Client: The target is large ribosomal subunit protein uL30, or possibly one domain of it: MHALVQLRGEVNMHTDIQDTLEMLNIHHVNHCTLVPETDAYRGMVAKVNDFVAFGEPSQETLETVLATRAEPLEGDADVDDEWVAEHTDYDDISGLAFALLSEETTLREQGLSPTLRLHPPRGGHDGVKHPVKEGGQLGKHDTEGIDDLLEAMR

The starting design is a minibinder of 69 residues: QHHYYISAKDLEKQKPYFREELQKAIDSGDYDAFEKVWDKADRFAEKYNVHKEMGPIFSKYAEKLDEAQ

Structure prediction before any mutation:
Amino acid sequence: MHALVQLRGEVNMHTDIQDTLEMLNIHHVNHCTLVPETDAYRGMVAKVNDFVAFGEPSQETLETVLATRAEPLEGDADVDDEWVAEHTDYDDISGLAFALLSEETTLREQGLSPTLRLHPPRGGHDGVKHPVKEGGQLGKHDTEGIDDLLEAMR
Amino acid sequence: QHHYYISAKDLEKQKPYFREELQKAIDSGDYDAFEKVWDKADRFAEKYNVHKEMGPIFSKYAEKLDEAQ
């Protein structure tokens, strides 16, 4: 399972890329989605590669992102361990994060928005604060790289 | 969540408010204040389903914040 974050704005973005981001539930910069590692999703990720950062997060980072940014599909309740136990198939955020990473479930299947609305990266991420000139932050990251990015954007 | 209606006229009146509040937060150097305004703008875009119309604001001010840091 990959986390996928739009970093580059719509300047010089072809309509087919905009449409692919919409299908991925990404509506503007700093939106994040969770995608399974299937051939269909690999094709969509490849199409949007120049506008996004993606990679497999650690469980600990995914738990942090869920605890701070996850939202119900309906309503504006805070998503905490109590909410997860009451409204999902899992006992807490840790169990939900494990199931998401294992691709056993999706955010939408559990009554959560498939869009995680992140913030622009906070200070302390030199690579994320620079303009995208070389694509050094766009494309695939290792787990440490995507973890650092997601934690700065939480 | 239920999407609410907003007219194109009313939407265009709201955009300067968000631009001004985002810029003020950047100028203050208080990035927690920026996150609060960002969240308000993002919730507004979700509430009225105007993500595309708000996209240029999000892209511009994310870049401005990155330059200010």

Where do they meet?

Consultant: The binder's second and third helices lie against a site made mostly of target loops. One side offers Glu10 and a histidine-rich stretch with His27, His28 and His31. The other runs from Arg117 to His125, taking in His119, Pro120 and Arg122. Acidic binder residues face the arginines, while Phe34, Trp38, Ala62 and Leu65 gather around the target's Pro120. Every structure here is a model, and every verdict on binding is computed from it, not measured.

Client: What does His51Tyr do to the starting design?

Consultant: Predicted affinity decreases. The binder's His51 rests against the target's His27 and His28. Tyrosine keeps that contact, reaches His31 and hydrogen-bonds to Arg117, but the binder's Trp38 and Ser59 lose their hydrogen bonds to the target. The larger ring may gain its contacts at their expense.

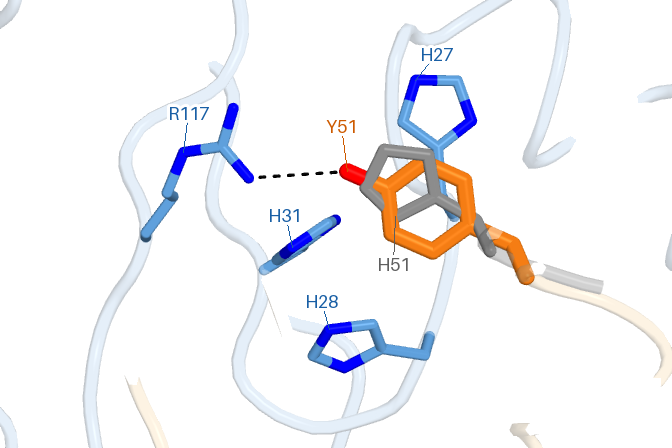
His51Tyr beside His27, His28, His31 and Arg117, with the old side chain gray, the new one orange and target residues blue. Throughout, dashed lines are the polar contacts of just the one model drawn; the text follows the consensus of the predictions, so the two can differ.

Client: And Asp42Tyr?

Consultant: It is expected to hurt. The binder's Asp42 hydrogen-bonds to the target's His28 and His31 and forms a salt bridge with Arg117. With tyrosine, the binder adopts a different pose, placing the ring against Val29 and His125. A bulky neutral group probably cannot replace a small carboxylate among those polar partners.

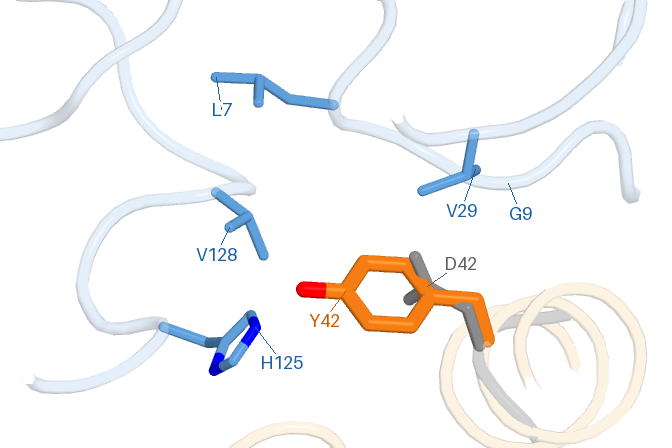
Asp42Tyr near target Val29 and His125, with the old binder laid onto the new pose.

Client: What about Lys60Glu?

Consultant: Predicted affinity increases, and this design becomes the current lead. Neither lysine nor glutamate at this position in the third helix contacts the target steadily, so contacts do not explain the gain. A more negative binder might suit the site's arginines, but that is conjecture.

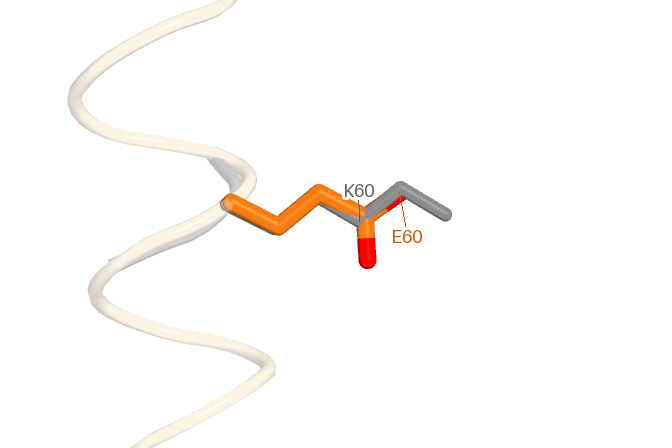
Lys60Glu, with no target residue close enough to be drawn.

Client: How does Tyr31Leu + Pro56Gly compare with that lead?

Consultant: The pair is expected to hurt badly. The binder's Tyr31 hydrogen-bonds to the target's Pro120 backbone and leans on Arg122, whereas leucine only grazes His119 and Arg122. Gly56 gains a backbone hydrogen bond to the target's Glu10, but the binder's Asp32 and Asp39 lose their salt bridges. Either mutation could be responsible.

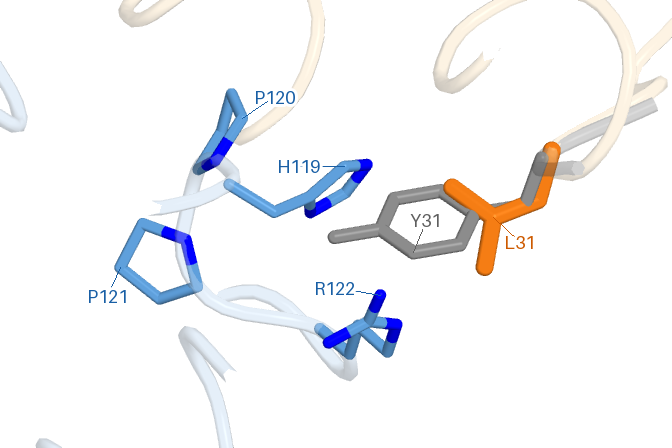
Tyr31Leu beside target His119, Pro120, Pro121 and Arg122.

Client: What happens with Ser59Val?

Consultant: Predicted affinity goes down. The binder trades serine's hydrogen bond to the target's Glu10 for nonpolar contact with Gly9 and Val29. Its Trp38 also loses touch with Val29, and its Asp66 with His125. A branched, greasy side chain may fit this spot poorly.

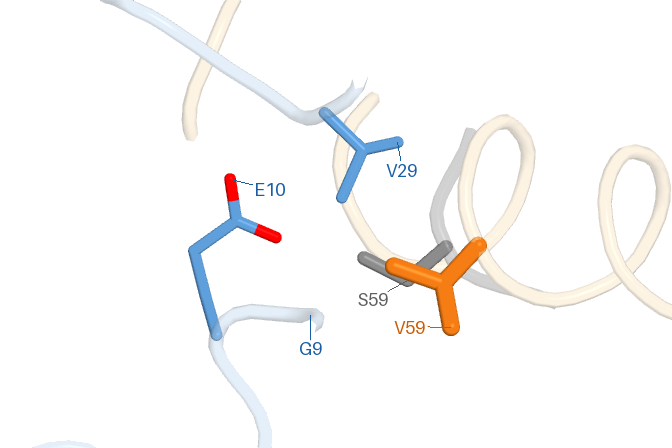
Ser59Val beside target Gly9, Glu10 and Val29.

Client: And Arg43Tyr?

Consultant: This brings a large decrease in predicted affinity. The binder's Arg43 sits near the target's Arg117, so removing a like charge might seem attractive. Yet the tyrosine design cannot be placed on the target reliably, which leaves no contacts to explain the loss.

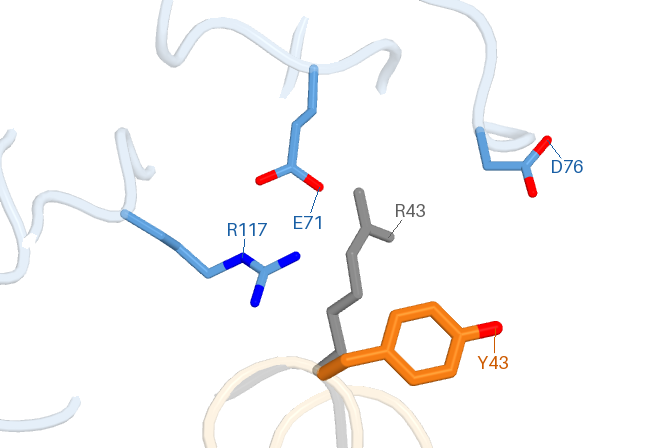
Arg43Tyr laid onto the earlier design's pose, near target Glu71, Asp76 and Arg117.

Client: What does Tyr31Phe do?

Consultant: It is expected to hurt. Phenylalanine lacks only the hydroxyl, but the binder loses its hydrogen bond to the target's Pro120 backbone, and the ring now just brushes Arg122. The hydroxyl seems to hold the ring in place.

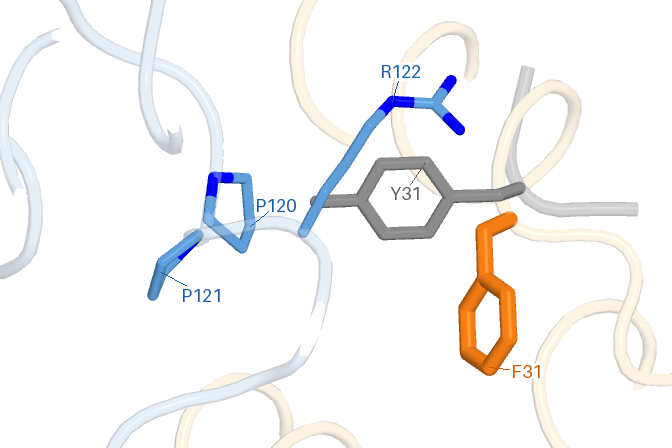
Tyr31Phe beside target Pro120, Pro121 and Arg122.

Client: How does Asp42Gln fare?

Consultant: Predicted affinity decreases sharply. Glutamine still touches the target's His28 and Arg117, but aspartate's hydrogen bonds and salt bridge are gone. The pose shifts, and the binder's Asp32 loses its bridge to Arg122. Polarity alone appears insufficient here, with charge, length or both mattering too.

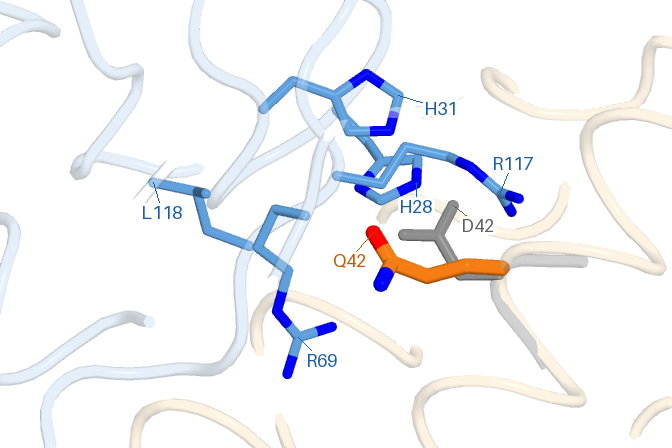
Asp42Gln among target His28, His31, Arg69, Arg117 and Leu118.

Client: What about Asp42Glu + Phe58Tyr?

Consultant: Together they are expected to hurt a great deal. Glutamate keeps the charge on a longer arm, and tyrosine adds a hydroxyl to a ring that lies against the target's His28. No dependable binding pose emerges. Crowding around His28 is plausible, but neither mutation can be blamed alone.

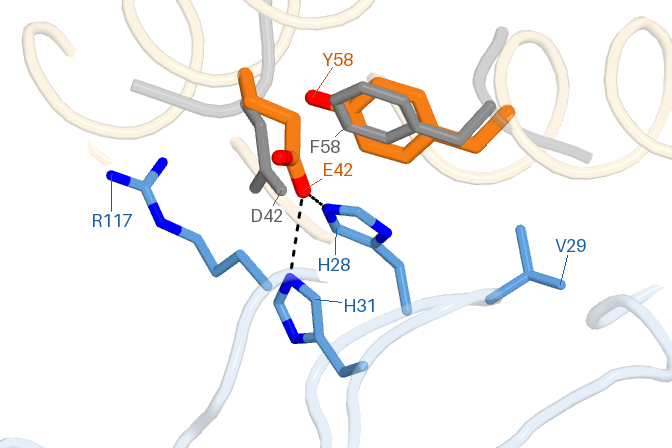
Asp42Glu + Phe58Tyr near target His28, Val29, His31 and Arg117.

Client: And Phe58Leu + Leu65Phe?

Consultant: The pair is expected to help, and both mutations enter the current lead. Each position keeps its target partner, His28 for Leu58 and Pro120 for Phe65. The binder's Asp42 now sits snugly against His28 and its Asp39 bridges to Arg117, though its Gln69 loses a hydrogen bond to the Pro121 backbone. Leucine may leave more room around His28, and aromatic rings often stack well on proline, but the credit cannot be divided.

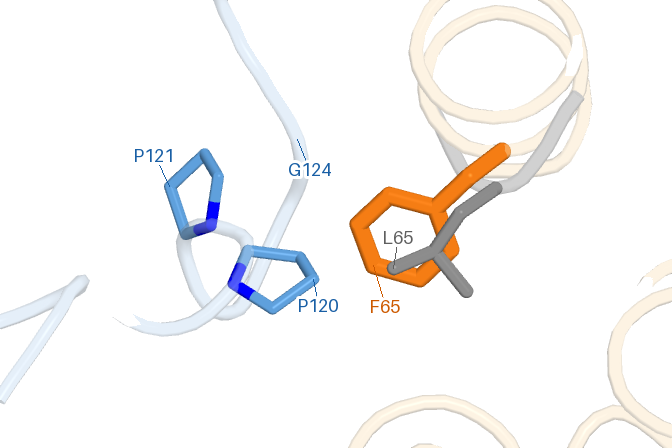
Leu65Phe beside target Pro120, Pro121 and Gly124.

Client: What does Phe34Leu + Asp42Leu do?

Consultant: Predicted affinity falls steeply. Leu34 still meets the target's Pro120, but the binder takes another pose, with Leu42 against Val29 and His125. Losing aspartate's bonds to His28, His31 and Arg117 is the likelier cause, given the single mutations at 42, although Leu34 may contribute.

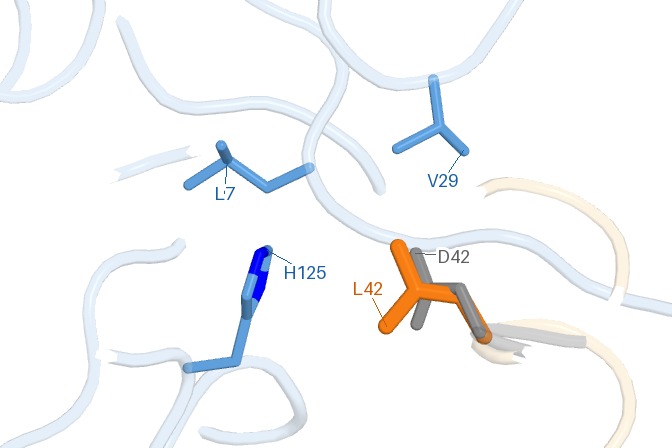
Asp42Leu near target Leu7, Val29 and His125, with the old binder laid onto the new pose.

Client: What about Asp66Val?

Consultant: Predicted affinity increases, making this design the current lead. The binder's Asp66 touches the target's Gly124 and His125 and hydrogen-bonds to the His125 backbone. Valine keeps only the contact with His125. The neighboring Phe65 now reaches the target's Pro121, while Trp38 loses contact with Val29. A closer nonpolar fit along this loop may outweigh the lost hydrogen bond.

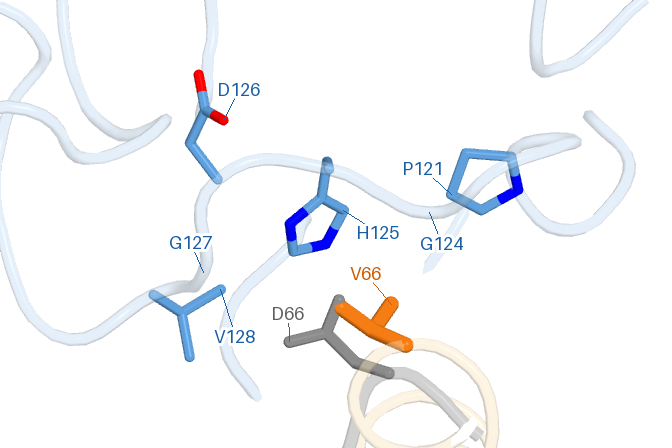
Asp66Val beside target Pro121 and the stretch from Gly124 to Val128.

Client: How does His51Leu compare?

Consultant: It is expected to hurt severely. Leucine touches the target's His27 and His28 just as histidine does, and the salt bridge to Arg117 passes from the binder's Asp39 to its Glu46. Those changes hardly explain so large a loss. Since tyrosine also fares worse, histidine's particular size and polarity may suit this spot.

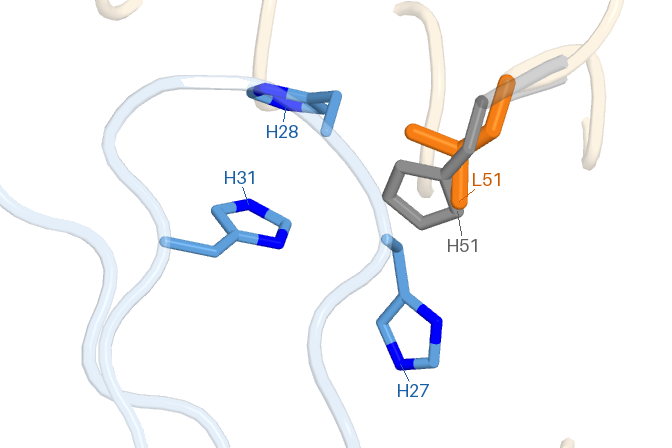
His51Leu beside target His27, His28 and His31.

Client: And Arg43Gln + Pro56Ala?

Consultant: Predicted affinity is lower. Gln43 removes the like charge near the target's Arg117, and Ala56 gives up proline's faint contact with Glu10. The binder's Phe34, Glu35 and Trp38 gain contacts, but its Tyr31 lets go of Pro120 and Arg122. That may be the cost, though it cannot be traced to either mutation.

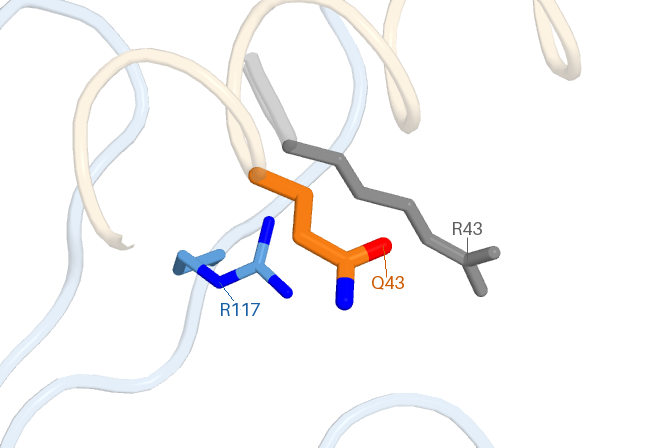
Arg43Gln beside target Arg117.

Client: What happens with Ser59Asn?

Consultant: Predicted affinity is essentially unchanged, so the current lead keeps serine. Like valine, asparagine lies against the target's Gly9 and Val29 with no hydrogen bond to Glu10. That bond therefore looks dispensable. Valine's penalty may instead reflect its shape or lack of polarity, although it belongs to an earlier lead.

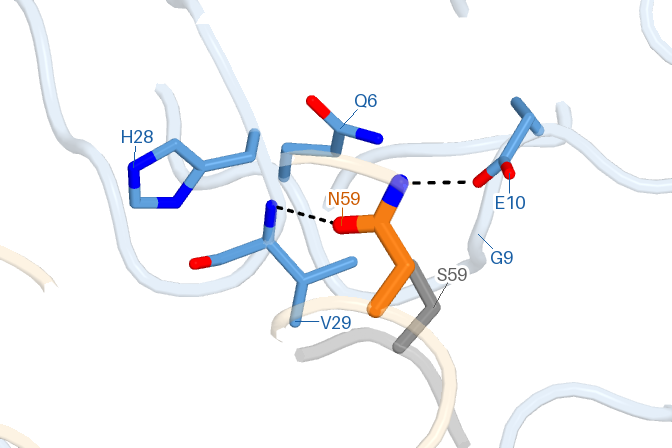
Ser59Asn among target Gln6, Gly9, Glu10, His28 and Val29.

Client: What about Asp32Thr + Glu35Trp?

Consultant: The combination is expected to hurt substantially. Thr32 loses the salt bridge to the target's Arg122. Trp35 gives up glutamate's hydrogen bond to His119, spreads over His119, Arg122 and Arg154, and bonds to the Pro120 backbone. The binder's Tyr31 switches its hydrogen bond from that backbone to Arg122, and its Phe65 leaves Pro121. The added contacts apparently cannot repay these disruptions and the removal of acidic groups from a basic patch.

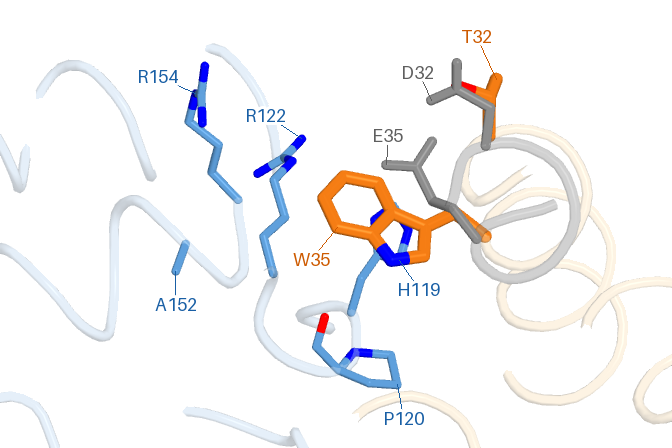
Asp32Thr + Glu35Trp near target His119, Pro120, Arg122, Ala152 and Arg154.

Client: And Tyr31Glu + Asp42Tyr?

Consultant: Predicted affinity decreases greatly, and the binder's placement becomes too uncertain to read contacts from. The pair removes both the ring that meets the target's Pro120 and Arg122 and the aspartate that ties together His28, His31 and Arg117. Asp42Tyr is unfavorable by itself, so Glu31's share is unclear.

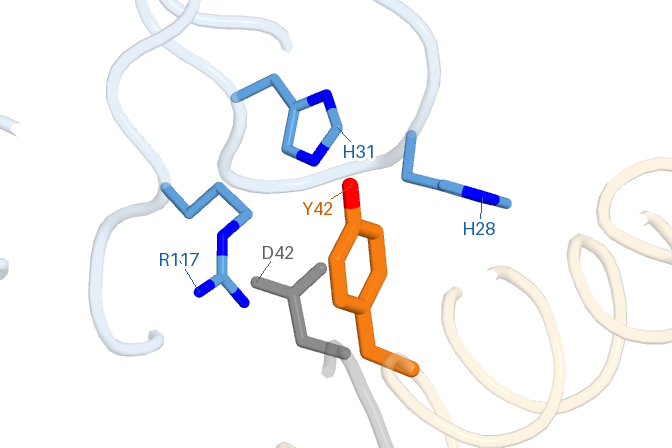
Asp42Tyr near target His28, His31 and Arg117.

Client: Which design is best overall?

Consultant: The one carrying Phe58Leu + Lys60Glu + Leu65Phe + Asp66Val. Its predicted affinity is far higher than the starting design's, and its interface is modeled with confidence.

Its sequence is: QHHYYISAKDLEKQKPYFREELQKAIDSGDYDAFEKVWDKADRFAEKYNVHKEMGPILSEYAEKFVEAQ

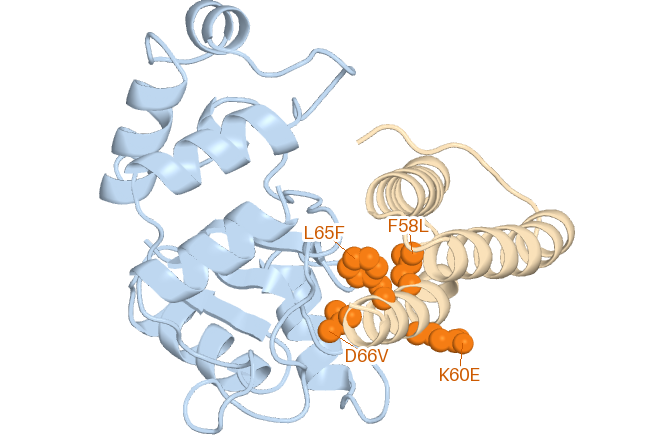
The final complex, with the target pale blue, the binder pale orange and side chains that differ from the start as orange spheres.

Client: So what does this target want from a binder?

Consultant: The predictions favor a short acid at binder position 42, joining the target's His28, His31 and Arg117. Every design that replaces this aspartate fares worse. They also favor Tyr31, whose hydroxyl reaches the target's Pro120 backbone, and His51 against His27 and His28.

Around the target's Pro120, the best design places the aromatic side chains of Phe34, Trp38 and Phe65, the last favored together with Leu58 at His28. Its Asp32, Glu35 and Asp39 supply acidic partners for the target's Arg122, His119 and Arg117, though none is changed alone. A small nonpolar valine at binder position 66 suits the target's His125, position 59 accepts serine or asparagine, and glutamate is preferred to lysine at 60 without steady contact.

The predictions argue against bulky or neutral residues at 42, dropping the hydroxyl at 31, tyrosine or leucine at 51, valine at 59 and tyrosine at 43. They also discourage adding contacts for their own sake, since larger rings at 35 and 51 touch more of the target in designs predicted to bind more weakly.